# Nanobody design against a DUF559 domain-containing protein

A tryptophan at the end of a strand, just ahead of two aspartates, is the landmark of this site on the target, a DUF559 domain-containing protein. All structures and outcomes here are computed, with each effect resting on a prediction of the interface and none on measurement.

Target sequence: MQRQWTRARQLRNASTDAERRLWYFLRRRQLAGHRFRRQYPLAGYIVDFICVPARLVIELDGGQHLDAIEYDERRSAALQREGYRVLRFWNDDVLLRTDDVMREIFRVLEEKSEA

Starting nanobody: QVQLVESGGGLVQAGGSLRLSCAVSGRSISHLYTGWFRQAPGKEREFVATINGRSGSTLYADSVKGRFTISRDTAKNMVFLQMNSLKIEDTALYYCAVSIAKIVGLLGSESGYSYWGQGTQVTVSS

A model of the two together, with the target as the first chain:
């Protein structure tokens, strides 16, 4: 019982660390003036990060499962029906390769969304 | 910085086979989505196949499903496209492309990819 709780806490802490790290670089409009929000309700879900004017959702994924490319289609479809693009990053990429993550977010923000 | 070099293109008779290679440098393909696209003269670039370098999960365009196979070799940091039962309409310049993130719904679209190779020509003759 205690070992299971400790492992679950460690996994939550790593996910929280990735969320905290990404937020540090997104907050206060520091990525080209774009306003991001955290833990935002949209389409019946709570999304990790969102930029409403750019119609961009960012989701972080733990390394406990490997997703097929078609994985999570119901959630994705609901967000896309609201006009949002969804980016997903692995938590370890956020923690270990943060510059690459930020560059990709910036690239997507610079792309024009379909009206 | 991620760099991509395609190879293995050439002239082949219809019904034949070719294997394209994409050498990736600057980052491990186990952290990338790597795809193949192609562009025939006068047409828009179209999706062919993609592979999740972490999971090995794949997606194919309907036009190539059952004939083409995308695969990876993480030790060599390479991605391959095995093309069998080639048709004249498969003639195109083939590009390798990578993305660091899954852009949901866009991994079958060129908009989902941030780094591109120069392309390798595949010409299928009758």
């Amino acid at each position: 019982m205690q070992r299971q709780w400790t492992r679950a806490r460690q996994l939550r802490n790593a996910s929280t660390d990735a969320e905290r790290r990404l937020w540090y670089f997104l907050r206060r409009r520091q990525l080209a003036g774009h306003r991001f929000r955290r833990q935002y309700p949209l389409a019946g879900y709570i999304v990790d990060f969102i930029c409403v004017p750019a119609r961009l959702v960012i989701e972080l994924d733990g390394g406990q499962h490997l997703d097929a490319i078609e994985y999570d289609e119901r959630r994705s479809a609901a967000l896309q029906r609201e006009g949002y693009r969804v980016l997903r990053f692995w938590n370890d990429d956020v923690l270990l390769r943060t510059d690459d993550v930020m560059r990709e977010i910036f690239r997507v923000l610079e792309e024009k969304s379909e009206a | 910085q991620v760099q991509l070099v395609e190879s293995g293109g050439g002239l082949v008779q219809a019904g034949g086979s070719l294997r394209l290679s994409c050498a990736v440098s600057g980052r491990s393909i186990s952290h990338l989505y790597t795809g193949w696209f192609r562009q025939a003269p006068g047409k828009e670039r179209e999706f062919v196949a993609t592979i999740n370098g972490r999971s090995g999960s794949t997606l194919y365009a309907d036009s190539v499903k059952g004939r083409f196979t995308i695969s990876r070799d993480t030790a060599k940091n390479m991605v391959f496209l095995q093309m069998n039962s080639l048709k004249i309409e498969d003639t195109a310049l083939y590009y390798c492309a990578v993305s660091i993130a899954k852009i949901v719904g866009l991994l079958g679209s060129e908009s989902g990819y941030s780094y591109w190779g120069q392309g390798t020509q595949v010409t299928v003759s009758s």

Numbering runs sequentially along each chain. Replacements are always in the binder, and the residues they touch belong to the target. Each variant is compared with the working design, the best so far.

1. A101I+Y113R changes two CDR3 residues whose partners are unknown, because the starting nanobody cannot be placed reliably. Honestly, the prediction looks like a step backward. The variant is no easier to place, so contacts offer no explanation, and the starting sequence stays.

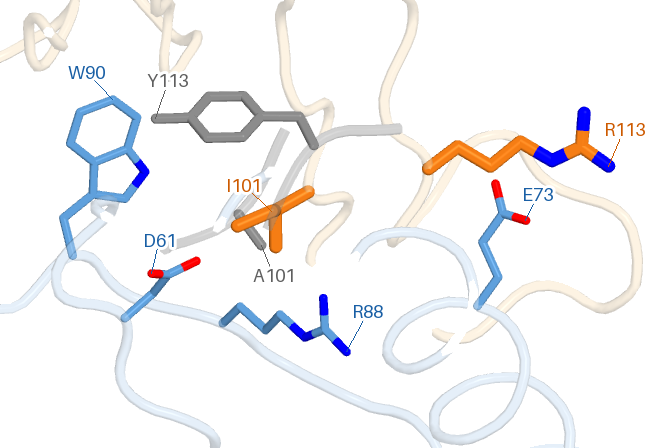
A101I+Y113R near target Asp61, Glu73, Arg88 and Trp90, with the old binder laid onto the new pose, old side chains gray, new ones orange and target residues blue. Dashes in these pictures mark polar contacts in a single prediction; a bond that most other predictions lack is treated as absent in the text.

2. N52S+I103L replaces Asn52 in CDR2 and Ile103 in CDR3, again without known partners. The model expects binding to rise sharply, and this becomes the working design. A reliable pose appears: Ser52 hydrogen-bonds to Asp67 and rests against Ile69 in a target loop, while Leu103 meets Leu87 on a strand. A small hydroxyl and a hydrophobic side chain plausibly suit these surfaces, though their separate shares are unknown.

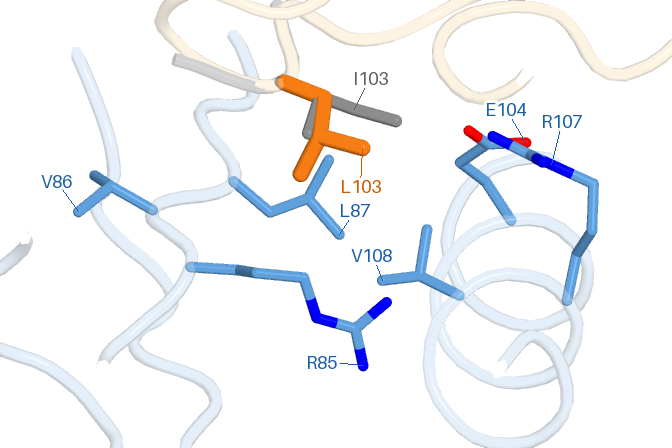
I103L among target Arg85, Val86, Leu87, Glu104, Arg107 and Val108.

3. S52R+R54L+S99H+A101G alters Ser52 at the loop and Arg54, which lies against Trp90 and forms salt bridges with Asp92 and Asp93. In CDR3, Ser99 hydrogen-bonds to Glu104, and Ala101 touches Leu87 and Phe89. Once these are in, predicted affinity is far lower. The pose becomes unreliable, perhaps from crowding at the loop together with lost charge pairing and hydrophobic contact.

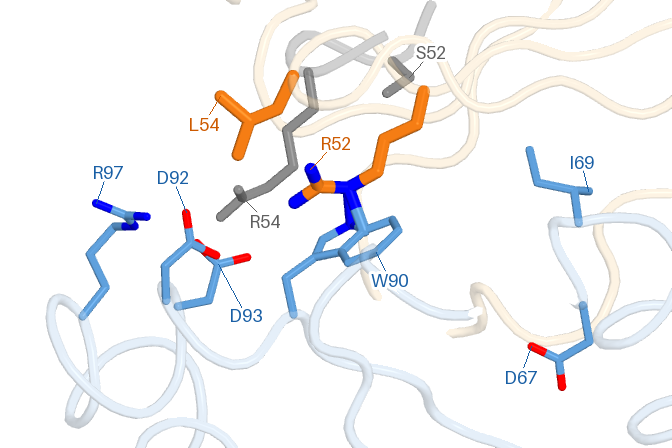
R54L and S52R with target Asp67, Ile69, Trp90, Asp92 and Asp93.

4. R54H+K102V+V104H+Y113W changes Arg54 and three CDR3 residues. Lys102 forms a salt bridge with Asp67, Val104 pairs its backbone with Val86, and Tyr113 makes a backbone hydrogen bond to Arg107. The set seems to diminish predicted affinity greatly. His54 keeps Trp90 and Val102 keeps a backbone bond to Arg88, but their salt bridges vanish. His104 loses the strand pairing and Trp113 only grazes Arg107, so several losses probably add up.

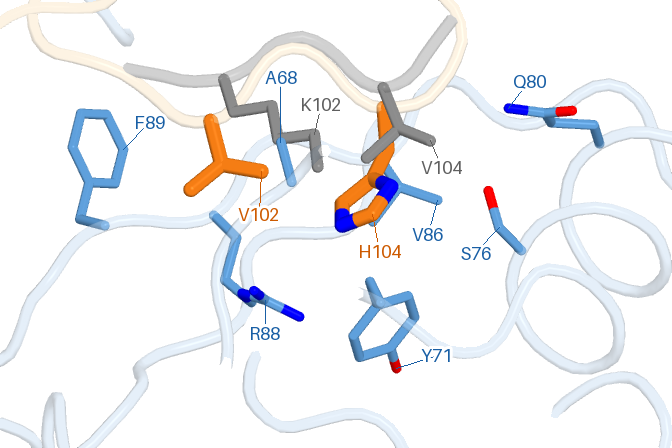
V104H and K102V near target Ala68, Tyr71, Val86 and Arg88.

5. T34S+S111E replaces Thr34 in CDR1, which has no lasting partner, and Ser111 in CDR3, which makes a backbone hydrogen bond to Arg107. If the binder takes these on, its predicted engagement is enhanced, and both are carried forward. Binder Glu111 keeps that bond and adds a salt bridge to Arg85. With Ser34 still out of contact, the new charge pair is the likelier cause.

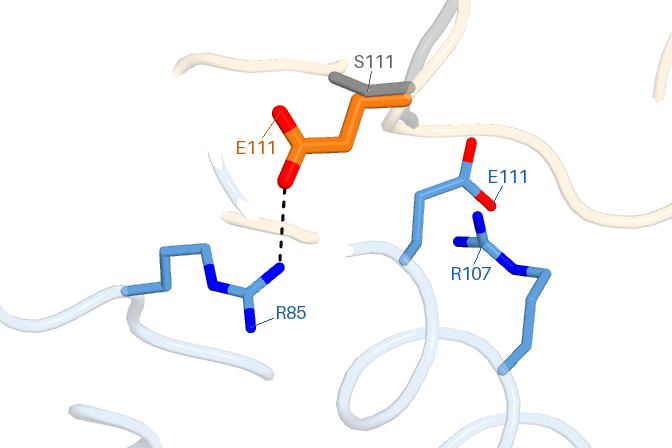
S111E beside target Arg85, Arg107 and Glu111.

6. S55K+L59A changes two CDR2 residues: Ser55 hydrogen-bonds to the Asp67 backbone, and Leu59 covers Ile69 and Glu70. The modelled mutant looks like a long step backward. Neither new residue holds a contact, and binder Tyr33 also lets go of Asp67 and Ile69. The loop appears to need a close fit that an extra positive charge cannot replace.

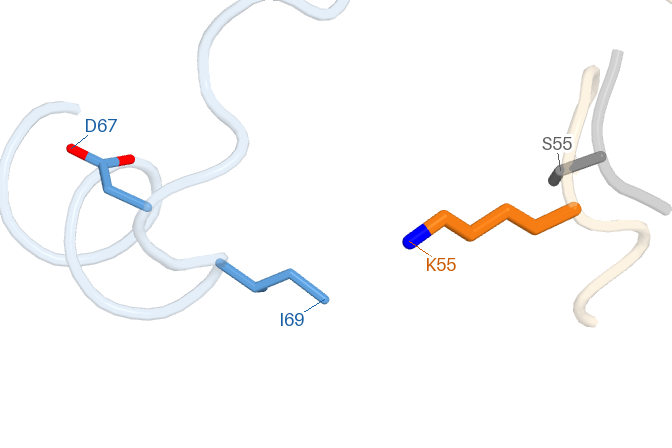
S55K near target Asp67 and Ile69.

7. R54W+L103Y+V104T+Y115Q alters Arg54 at the aspartates, Leu103 and Val104 along the strand, and Tyr115, which brushes Arg103. The model expects binding to fall steeply. Tyr103 adds hydrogen bonds to Glu104 and Arg107, Thr104 keeps the strand pairing, and Gln115 makes no lasting contact. Trp54 touches Trp90 but cannot form salt bridges, a loss that may outweigh the additions.

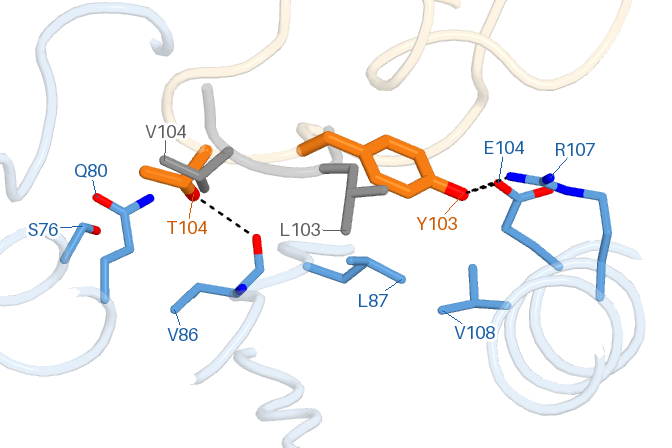
V104T and L103Y with target Ser76, Val86, Leu87, Glu104 and Arg107.

8. R27W+Y33D changes CDR1, where Arg27 pairs with Asp100 near the like-charged Arg97, and Tyr33 hydrogen-bonds to Asp67 and touches Ile69. With these in the sequence, affinity is predicted to be much lower. The pose shifts: Trp27 lies against Asp93, Arg97 and Asp100, while Asp33 and binder Ser52 lose the loop. Trading an aromatic ring for a carboxylate near Asp67 is a plausible cause.

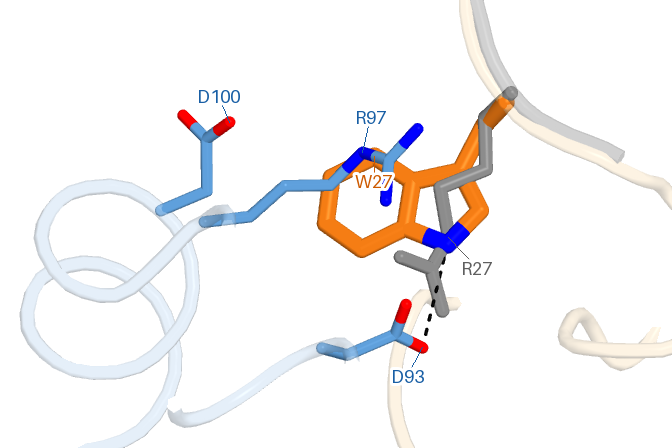
R27W near target Asp93, Arg97 and Asp100, with the old binder laid onto the new pose.

9. S55E+S57N replaces CDR2 serines that hydrogen-bond to the backbones of Asp67 and Ile69, respectively. The pair seems to diminish modelled affinity. Both new residues reach Asp67, but Glu55 brings a like charge close to it, and binder Tyr33 loses its hold there. Repulsion and added bulk may disturb the fit.

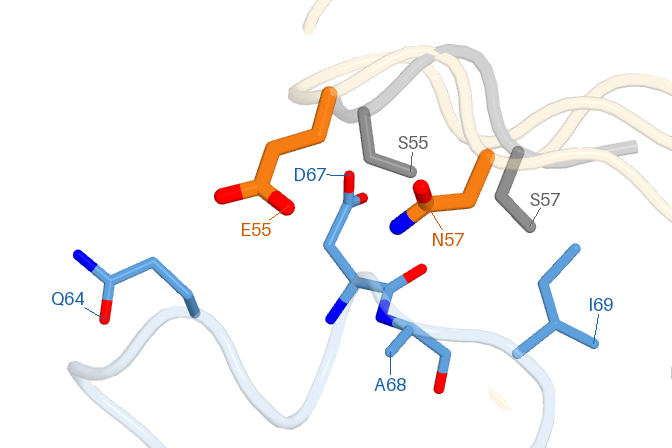
S57N and S55E with target Gln64, Asp67, Ala68 and Ile69.

10. R27Q+Y115E removes the salt bridge from Arg27 to Asp100 and the light contact of Tyr115 with Arg103. Predicted engagement is about preserved, and the working design stays. Gln27 hydrogen-bonds to Asp100, and Glu115 has no lasting partner. Relief from repulsion by Arg97 may offset the lost salt bridge.

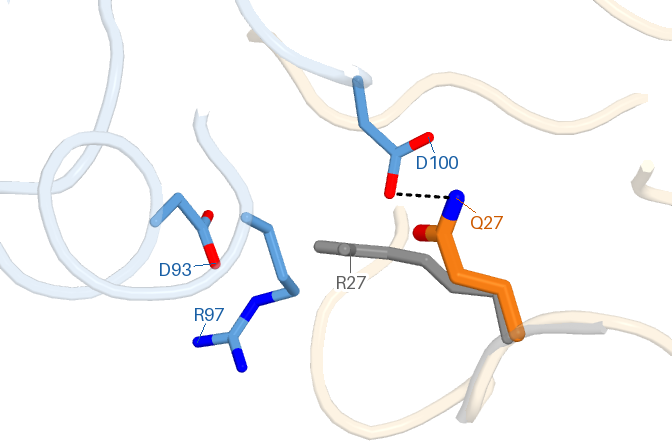
R27Q near target Asp93, Arg97 and Asp100.

11. H31T+S109T replaces His31 in CDR1, which leans on Arg97, and Ser109 in CDR3, which has no regular partner. In the model this looks like an improvement, and both are kept. Thr31 only skims Asp93 and Arg97, and Thr109 stays out of contact. Binder Ile100 trades Asp93 for the hydrophobic Val101 while binder Ser99 loses its bond to Glu104, so the cause is unclear.

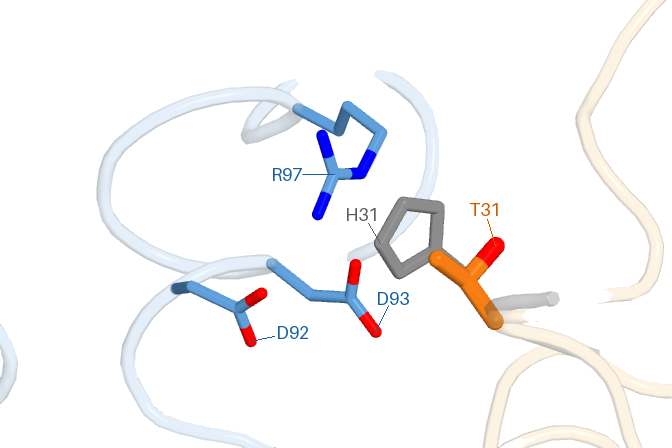
H31T beside target Asp92, Asp93 and Arg97.

12. S57M+G105T enlarges Ser57, now only lightly touching Asp67 through Ile69, and CDR3 Gly105, which grazes Tyr71 and Gln80. The model expects binding to drop sharply. No reliable pose remains. Either position may lack room, or the CDR3 backbone may need glycine's flexibility.

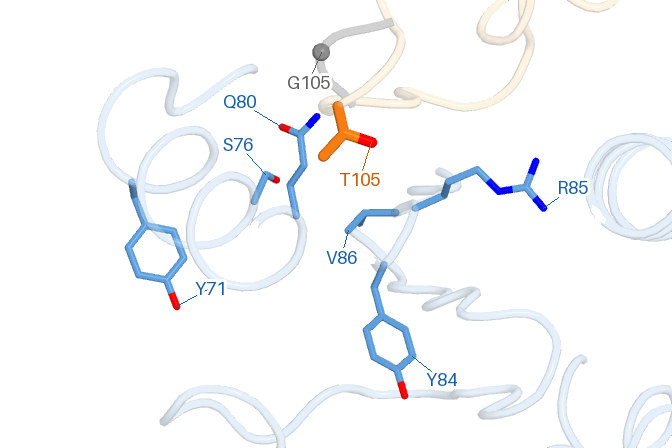
G105T near target Tyr71, Ser76, Gln80 and Val86.

13. S28T+I29V+L106K+G112A changes Ser28 and Ile29 in CDR1 and Leu106 in CDR3, all without lasting partners, plus Gly112, which brushes Arg107. Once they are in, predicted affinity is higher, and all four join the working design. Ala112 lightly touches Glu104 and Arg107, and the others remain out of contact. The contacts do not explain the gain.

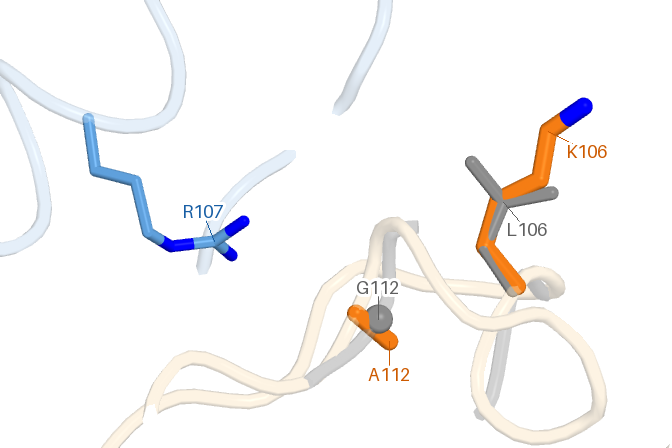
G112A and L106K, with target Arg107.

14. S52N+V104G restores asparagine where Ser52 holds Asp67 and Ile69, and removes the Val104 side chain from against Val86. This seems to diminish computed affinity severely. Asn52 merely grazes Trp90, and binder Tyr33 and Thr50 lose contacts with the loop. Gly104 keeps the strand pairing but loses the side-chain contact and a backbone bond to Gln80. Both patches probably suffer.

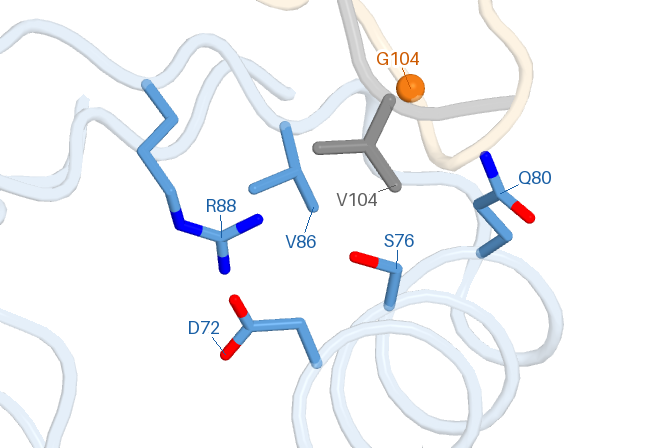
V104G near target Ser76, Gln80, Val86 and Arg88.

15. R54K+A112V alters Arg54, against Trp90 and both aspartates, and Ala112, at the edge of Glu104 and Arg107. If the binder takes on this pair, its engagement is predicted to be badly impaired. Val112 makes a backbone bond to Arg107. Lys54 keeps Trp90 and Asp92 but misses Asp93, and several contacts with the loop fade. Arginine's broad guanidinium group may span the aspartates as lysine cannot.

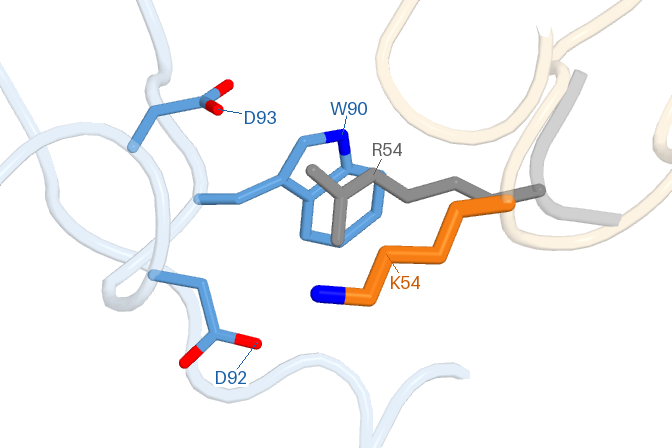
R54K with target Trp90, Asp92 and Asp93.

16. L59I+K102V replaces Leu59, over Ile69 and Glu70, and Lys102, which bonds to Asp67 and the Ala68 backbone. The prediction looks like a step backward. Ile59 keeps only Ile69. Val102 touches Ala68 and retains the backbone bond to Arg88, but the salt bridge is gone. Lysine's charge seems useful despite the nearby Arg88.

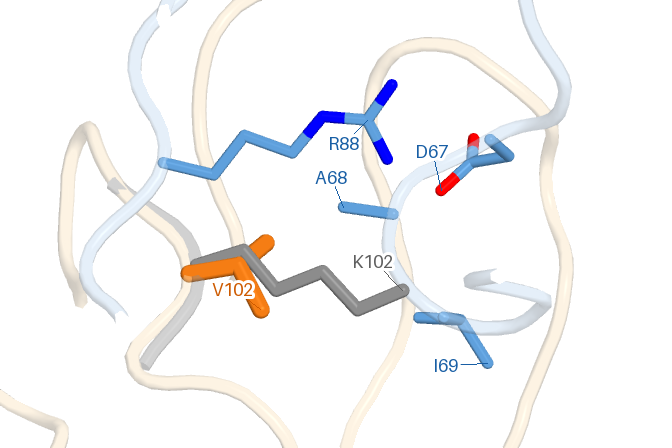
K102V among target Asp67, Ala68, Ile69 and Arg88.

17. R54W+L59S changes Arg54 at Trp90 and the aspartates, and Leu59 at Ile69 and Glu70. For this pair, the model expects binding to fall. Trp54 touches Gln64 and Trp90 without salt bridges, Ser59 has no lasting partner, and binder Tyr33 loses Asp67. Aromatic contact probably cannot make up for the lost charge pairing and loop coverage.

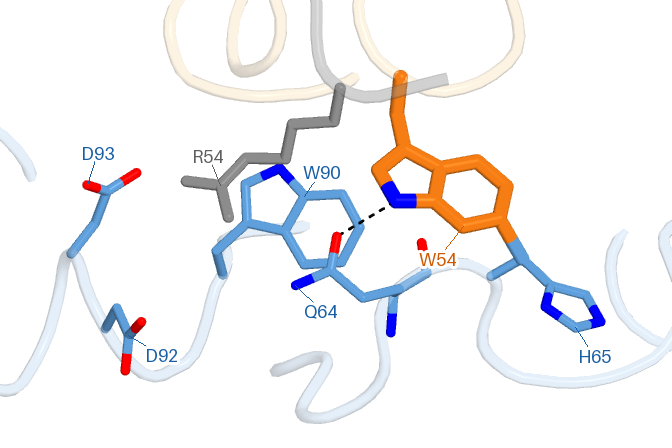
R54W near target Gln64, Trp90, Asp92 and Asp93.

The best design is variant 13, which accumulates N52S+I103L, T34S+S111E, H31T+S109T and S28T+I29V+L106K+G112A. It has a confidently modelled interface and is predicted to bind far better than the start.

Final nanobody: QVQLVESGGGLVQAGGSLRLSCAVSGRTVSTLYSGWFRQAPGKEREFVATISGRSGSTLYADSVKGRFTISRDTAKNMVFLQMNSLKIEDTALYYCAVSIAKLVGKLGTEEAYSYWGQGTQVTVSS

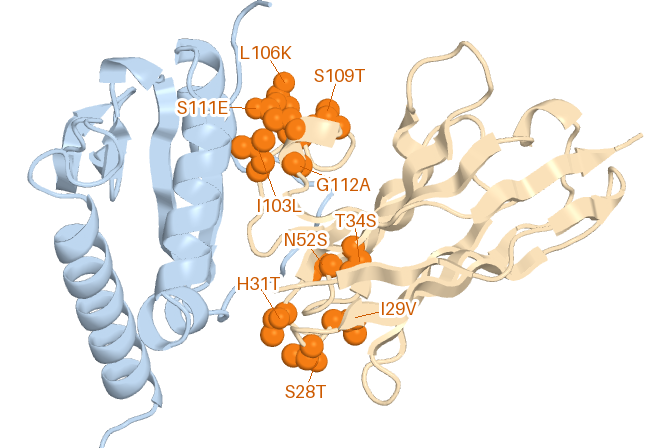
The final complex, with the target pale blue, the binder pale orange and side chains that differ from the start as orange spheres.

The predictions favor a binder that holds three neighboring patches, although no replacement was tested alone. At target Trp90, Asp92 and Asp93, they favor arginine at binder position 54; every variant replacing it fares worse, even with lysine. At the target loop from Asp67 to Glu70, they favor binder Tyr33, small serines at 52, 55 and 57, Leu59 for hydrophobic cover, and Lys102 for charge pairing.

Along the target strand from Arg85 to Phe89, they favor backbone pairing through binder Lys102 and Val104, compact hydrophobic side chains at 100, 101, 103 and 104, and glutamate at 111 facing Arg85. Binder positions 27 and 115 appear more tolerant. The predictions argue against enlarging the CDR2 serines or Gly105, placing acidic side chains near target Asp67, and giving up the central salt bridges for bulk.